Substitutions in a minibinder against a Nocardia SPOR domain-containing protein

The target was a SPOR domain-containing protein from Nocardia, possibly just one domain of it: MIKGVLIAESLVAGAKIEAIPLTLTGVYRVAVTDAADYQPPVWTIMYFDADDANADTLAERFADQLDAPGWYVDMHNDTTVYVVFPGKVFRYAIGDPAGRAEAVAYATGVAGVPDTQLWGEGNTPDPALT

The starting minibinder had this sequence: MSANVKDAEKIDVNITNFDIYFSEEADATYVLSPDGPLLLIKNGNVLRSKKEGDTLTFRYYNKDGELVEEEIDKYDDDLLDVLDEIAESIRDRQ

Predicted complex (target, then binder):
Amino acid sequence: MIKGVLIAESLVAGAKIEAIPLTLTGVYRVAVTDAADYQPPVWTIMYFDADDANADTLAERFADQLDAPGWYVDMHNDTTVYVVFPGKVFRYAIGDPAGRAEAVAYATGVAGVPDTQLWGEGNTPDPALT
Amino acid sequence: MSANVKDAEKIDVNITNFDIYFSEEADATYVLSPDGPLLLIKNGNVLRSKKEGDTLTFRYYNKDGELVEEEIDKYDDDLLDVLDEIAESIRDRQ
Repeated sequence: MIKGVLIAESLVAGAKIEAIPLTLTGVYRVAVTDAADYQPPVWTIMYFDADDANADTLAERFADQLDAPGWYVDMHNDTTVYVVFPGKVFRYAIGDPAGRAEAVAYATGVAGVPDTQLWGEGNTPDPALT
Repeated sequence: MSANVKDAEKIDVNITNFDIYFSEEADATYVLSPDGPLLLIKNGNVLRSKKEGDTLTFRYYNKDGELVEEEIDKYDDDLLDVLDEIAESIRDRQ
């Protein structure tokens, strides 16, 4: 089972995420205190579940739909972390420090993700909302 | 995903087989379920529909500050245009 997080405001104008079975498991409206100048101050954070069989297709769909700069989608199952940026997908095993380091370097160095907004590892939900 | 937050509001939802559309016209995001539109997201507002049979209702404050209750037929051929009208009428909460 894939578990992931999508920020509604991260999608490009005209974006569509359809025809892949997703379960919406949580929605939070949050006032963000560490938003970059190119990010809005209020985010709609959407937690979702997906079938493992759809992981690669879903990652490609997010890569096609994410706006830039500053956005990504992270999702994971019991074995694999997927971190998706506009036009780019990283996949690495949970607990792989080299895989994480490569994705983090891209996030902060290329994608414009503030270093206070990086994803947690593995199966851990975002603690800011719990 | 991580971020530093000041306030968080939970919207009670758990649905399977949803689609997401970002309307460029209305600058709004729609979450559509098999039972019709579930969420309308714009400018930090998150509206959740209320379903009674085949009728869906959105409740919101419009730009004049008036509380509006809009009935939506999920089988309406112009459903996305109706959602665009609602999105364009919503008072900013930010």

Every structure and binding effect described here was computed rather than measured.

The first variant put proline in place of Ile41, in the binder's fourth strand, and predicted binding weakened relative to the parent sequence, meaning the best design so far. Isoleucine had rested against the target's Thr44. Proline traded that for a backbone hydrogen bond to the target's Arg29, and new packing elsewhere did not compensate. Proline lacks a backbone NH and generally suits strands poorly, which may explain the cost.

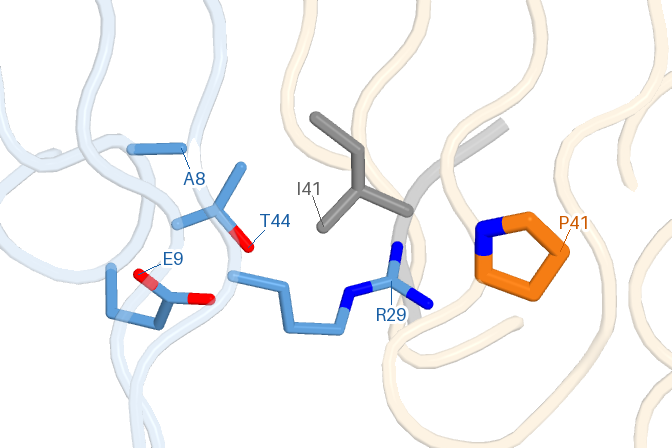
Proline in place of Ile41, with the old side chain gray, the new one orange, and target residues Ala8, Glu9, Arg29 and Thr44 blue. Each close-up shows one of several predicted models, with close polar atoms joined by dashes; the text goes by what most predictions agree on, which may be fewer bonds.

Once alanine stood in place of Leu39, in the same strand, expected affinity was far lower. Leucine had only grazed the target's Leu24 and Val27, yet the variant could not be placed reliably on the target. Such light contact hardly explains the loss, so the leucine may have supported the binder's own fold.

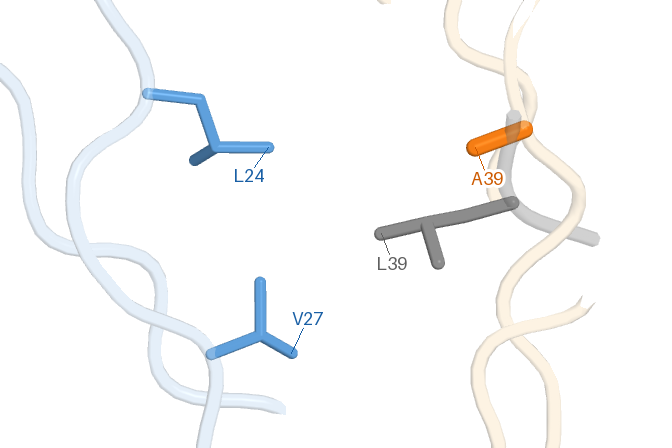
Alanine in place of Leu39, with target residues Leu24 and Val27.

With phenylalanine in place of Leu80, in its first helix, the binder was predicted to outbind the parent sequence. Neither residue made lasting contact with the target, so the interface offered no explanation, although better packing within the binder is possible. This variant became the parent sequence.

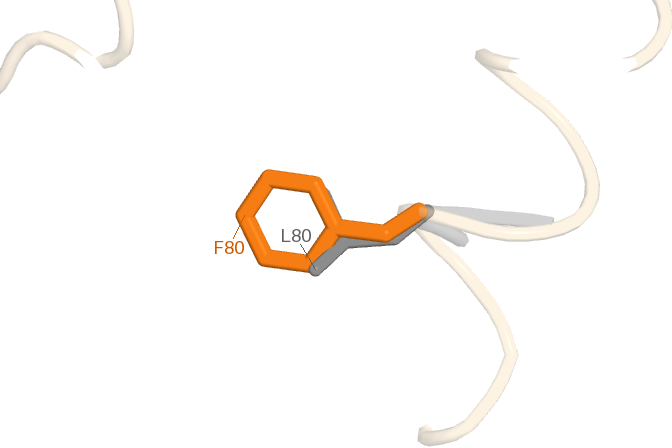
Phenylalanine in place of Leu80, with no target residue near enough to be drawn.

Alanine in place of Lys10, in the binder's first strand, compromised modelled affinity. Both residues touched the target's Tyr28, and the binder's Val5 gained contact with the target's Val32. Lysine's long, positively charged side chain probably suited the aromatic ring better than a methyl group did, and it was kept.

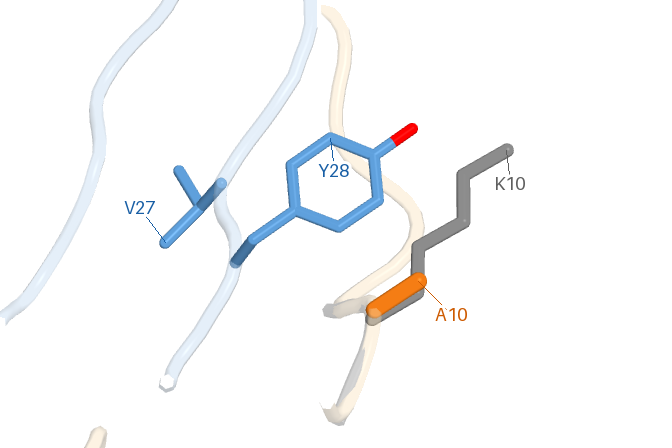
Alanine in place of Lys10, with target residues Val27 and Tyr28.

Bearing isoleucine in place of Asn14, a loop residue, the binder was computed to bind less strongly. Asparagine had brushed the target's Thr23 and Leu24, and isoleucine did no more than brush Leu24 and Thr25. Meanwhile, the binder's Val13 and Ile41 lost contact with the target's Gly26 and Ala8, respectively. The branched hydrophobic residue apparently found little to bury against and may have disturbed the loop.

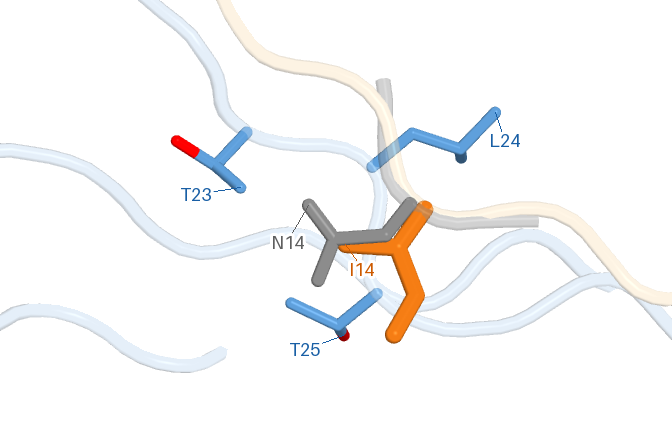
Isoleucine in place of Asn14, with target residues Thr23, Leu24 and Thr25.

The variant with leucine in place of Ile15, in the same loop, was a stronger predicted binder than the parent sequence. Both isomers lay against the target's Leu24 and shared a backbone hydrogen bond with it, while the binder's Val13 lost contact with the target's Leu24 and Gly26. These contacts do not explain the gain, but branching farther from the backbone may have eased the fit. Leu15 joined Phe80 in the parent sequence.

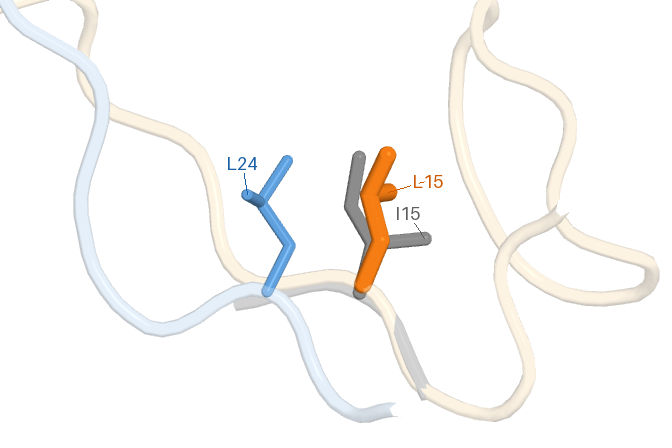
Leucine in place of Ile15, with target residue Leu24.

For valine in place of Glu24, in the loop after the binder's second strand, the prediction was greatly weakened binding. Contact with the target's Ala13 persisted, and the binder's Phe22 even gained contact with the target's Gly14. With no contact lost, the reason was unclear, though a flexible, charged residue may suit this loop better than a branched, greasy one.

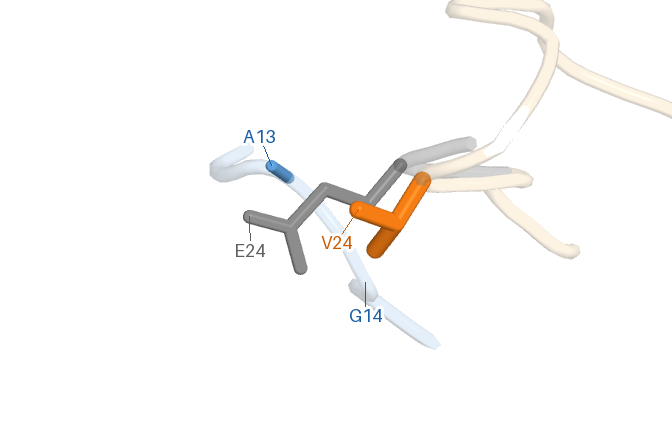
Valine in place of Glu24, with target residues Ala13 and Gly14.

Once leucine was in place of Phe18, just before the binder's second strand, computed affinity fell sharply. The ring had reached the target's Leu22, Thr23, Leu24 and Phe48. Leucine kept the backbone hydrogen bond to Leu22 and the packing against both target leucines, but lost Thr23 and Phe48. The binder's Ile20 and Val31 also parted from the target's Met46. This largely hydrophobic patch seemed to need the breadth of the ring.

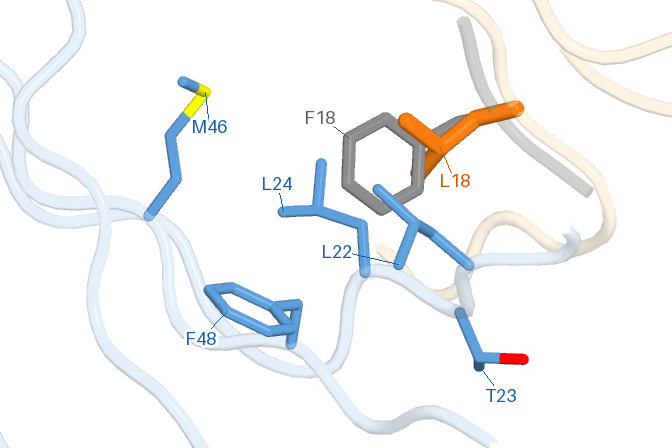
Leucine in place of Phe18, with target residues Leu22, Thr23, Leu24, Met46 and Phe48.

With glutamine in place of Gly44, in the loop after its fourth strand, the binder was predicted to fall far short of the parent sequence. Glycine's backbone had hydrogen-bonded to the target's Arg29, whereas glutamine held no consistent contact and the binder sat differently on the target. The loop may rely on backbone angles that glycine adopts more easily than other residues.

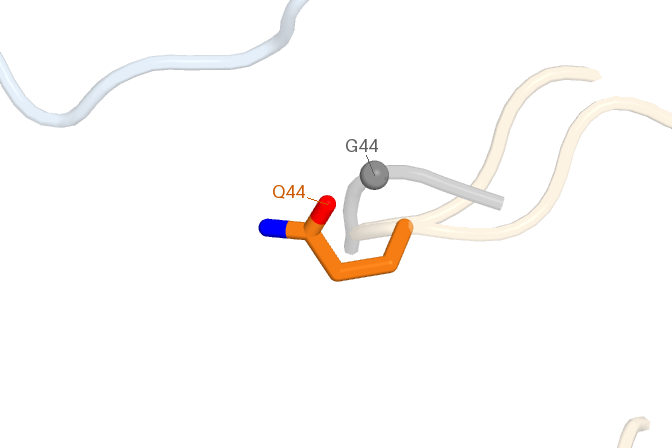
Glutamine in place of Gly44, with the old binder overlaid on the new pose and no target residue near enough to be drawn.

Proline in place of Ile41, now tried alongside Leu15 and Phe80, severely compromised predicted affinity. Here isoleucine had touched both the target's Ala8 and Thr44, and proline again exchanged packing for a backbone hydrogen bond to Arg29. Despite gains in another loop, the binder's Phe18 lost the target's Phe48, and its Tyr21 lost the target's Glu18. The disturbance appeared to spread well beyond the substituted strand.

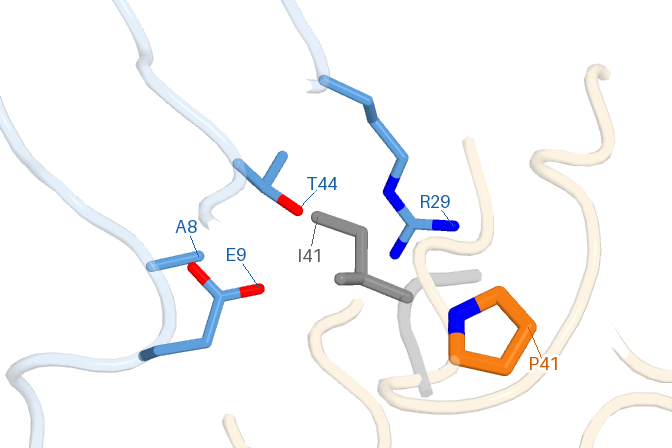
Proline in place of Ile41, with target residues Ala8, Glu9, Arg29 and Thr44.

Bearing threonine in place of Ile41, the binder was expected to bind far less strongly. No dependable arrangement of the complex emerged, so the new contacts could not be read. Threonine branches like isoleucine but is smaller and polar, which suggests that the site by the target's Ala8 and Thr44, or the binder's fold, needed hydrophobic bulk.

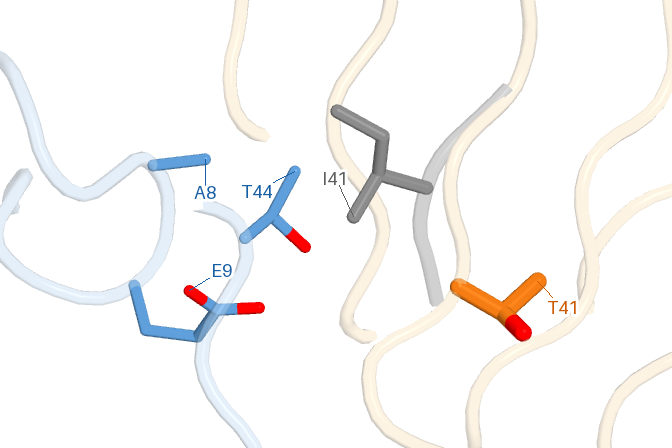
Threonine in place of Ile41, with target residues Ala8, Glu9 and Thr44.

The variant with tyrosine in place of Ser2, in the binder's N-terminal loop, was about equal to the parent sequence in modelled binding. Tyrosine kept contact with the target's Gln117 and added a backbone hydrogen bond to its Tyr72. The binder's Met1 shifted from the target's Val5 and Ile45 toward Trp71, Tyr72 and Gln117, while the binder's Asp7 lost its backbone bond with the target's Ala31. Gains and losses may have cancelled, and serine stayed.

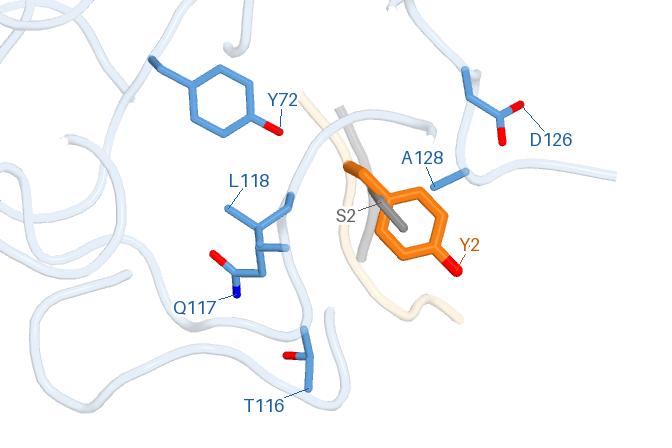
Tyrosine in place of Ser2, with target residues including Tyr72, Thr116, Gln117 and Leu118.

For lysine in place of Asp7, in the binder's first strand, the prediction was weakened binding. The backbone hydrogen bond with the target's Ala31 survived the charge reversal. Farther away, the binder's Asp19 came near the target's similarly negative Glu18, and the binder's Phe22 lost the target's Leu11, so the cost may have been indirect.

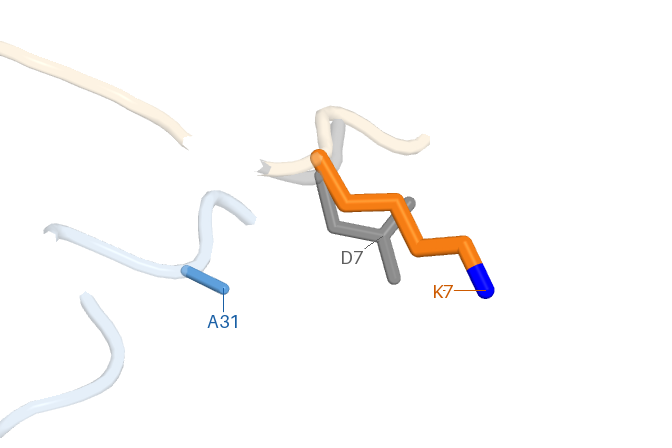
Lysine in place of Asp7, with target residue Ala31.

Once valine was in place of Ile41, expected affinity was lower. Valine still met Thr44 on a target strand but no longer reached Ala8 on a target helix. The binder's Ile20 and Phe22 also lost packing against the target's Ile17 and Leu11, respectively. Valine cost less than the similarly sized threonine had, suggesting that hydrophobicity and reach both mattered.

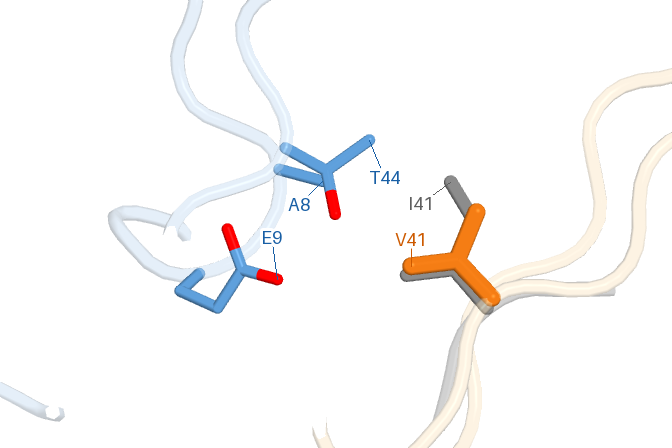
Valine in place of Ile41, with target residues Ala8, Glu9 and Thr44.

With asparagine in place of Tyr21, in its second strand, the binder was predicted to roughly match the parent sequence. Asparagine stayed against the target's Lys16 but lost tyrosine's packing and hydrogen bond with Glu18. New contacts from the binder's Phe22 and Val46 to the target's Gly14 and Thr44 may have compensated, or the bond may have been worth little in competition with water. Tyrosine was retained.

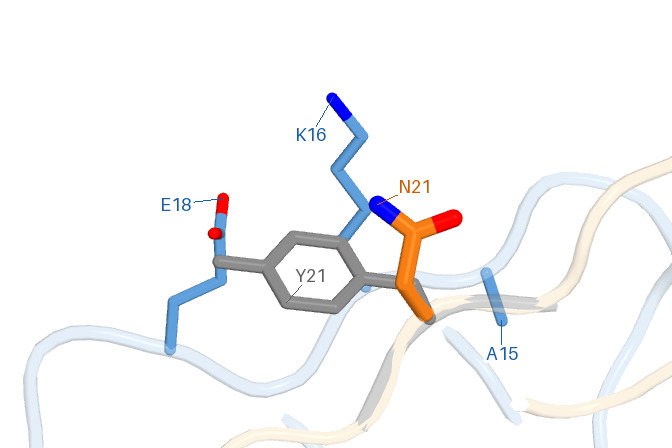
Asparagine in place of Tyr21, with target residues Ala15, Lys16 and Glu18.

Tyrosine in place of Ile11, just after the binder's first strand, left computed affinity about the same and was not adopted. Either residue leaned on the target's Val27 and formed a backbone hydrogen bond with it. Elsewhere, some packing was gained and the backbone bond from the binder's Asp7 was lost. The position seemed to accept either an aliphatic or an aromatic side chain.

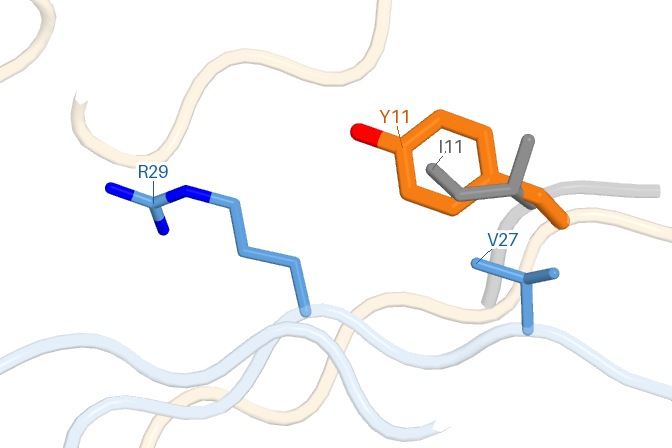
Tyrosine in place of Ile11, with target residues Val27 and Arg29.

Bearing glutamine in place of Glu24, the binder was modelled as binding less strongly. This loop residue still touched the target's Ala13, although the binder's Ile41 lost the target's Ala8. Glutamine preserves glutamate's shape without its charge and cost less than valine had. Both charge and shape may therefore have contributed, though no charged partner appeared among the target contacts.

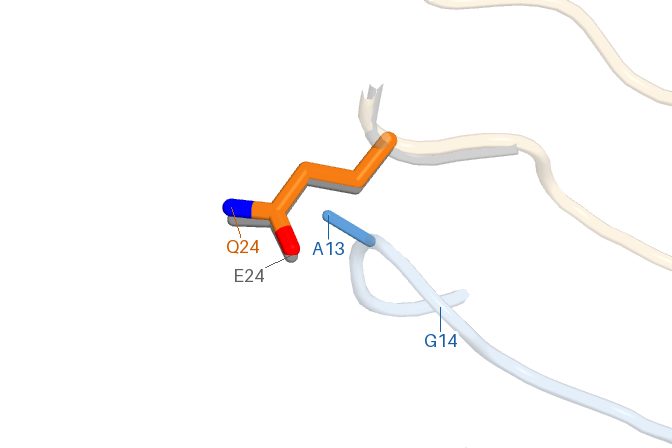
Glutamine in place of Glu24, with target residues Ala13 and Gly14.

The variant with phenylalanine in place of Thr16, in the loop between the binder's first two strands, was a far weaker predicted binder than the parent sequence. Threonine had only skimmed the target's Leu22 and Thr23. The ring settled against the target's Pro21, but the binder's Met1, Ser2 and Phe22 lost the target's Ile45, Gln117 and Leu11, respectively. Making room for the ring may have shifted the wider interface.

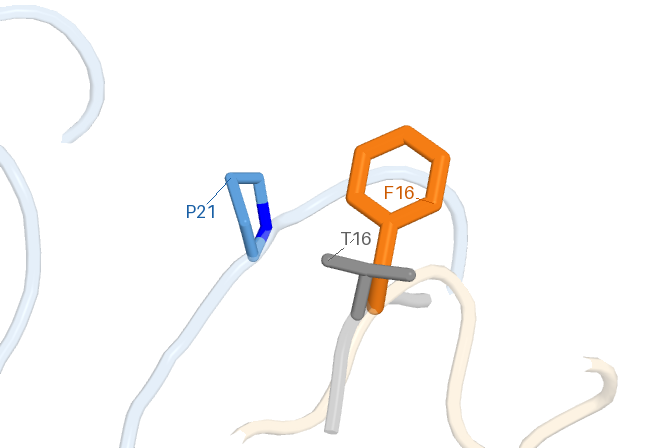
Phenylalanine in place of Thr16, with target residue Pro21 and the old binder overlaid on the new pose.

For threonine in place of Ser2, predicted binding was essentially unchanged. Both small hydroxyl residues touched the target's Gln117, and the binder's Met1 changed partners as it had with tyrosine next to it. The N-terminus seemed to have alternative arrangements of similar merit, and serine again stayed.

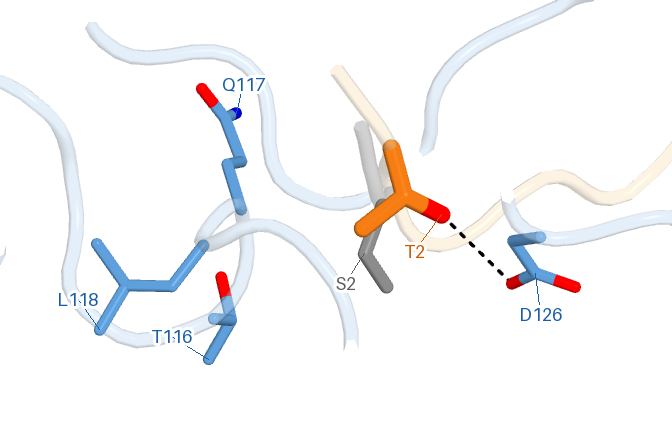
Threonine in place of Ser2, with target residues Thr116, Gln117, Leu118 and Asp126.

The best design overall carried leucine in place of Ile15 and phenylalanine in place of Leu80. It was predicted to bind far better than the starting minibinder, with a confidently modelled interface, and its sequence was: MSANVKDAEKIDVNLTNFDIYFSEEADATYVLSPDGPLLLIKNGNVLRSKKEGDTLTFRYYNKDGELVEEEIDKYDDDLFDVLDEIAESIRDRQ

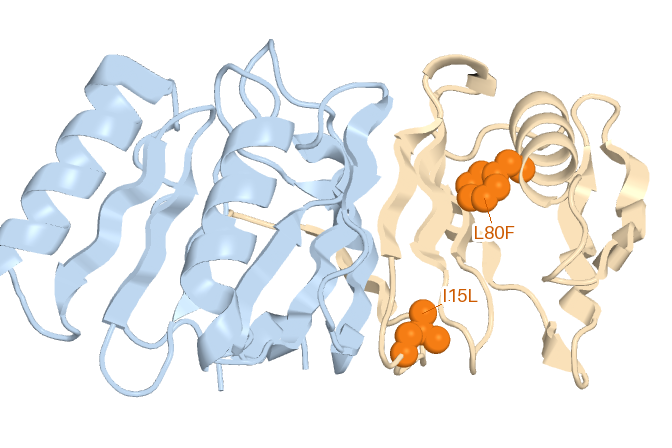
The final complex, with the target pale blue, the binder pale orange, and the binder's Leu15 and Phe80 side chains as orange spheres.

The predictions favored a binder that followed the target's strands through backbone hydrogen bonds, from the binder's Asn4 at the target's Thr33 to the binder's Phe22 at the target's Gly14 and Ala15. Hydrophobic side chains backed up that pairing. The preferred ones were the binder's aromatic Phe18 against the target's Leu22, Leu24 and Phe48, its Leu15 against the target's Leu24, and its Ile41 against the target's Ala8 and Thr44. The binder's Ile20 and Phe22 also packed along the interface but were never varied.

Elsewhere in the binder, the predictions favored a long lysine at position 10, acidic residues at 7 and 24, and glycine at 44. Leu39 and Phe80 mattered despite little or no target contact, while positions 2, 11 and 21 tolerated the substitutions tried. The predictions argued against shrinking the side chains at 18, 39 or 41, putting proline or a polar residue at 41, and replacing the small polar residues at 14 and 16 with larger hydrophobic ones.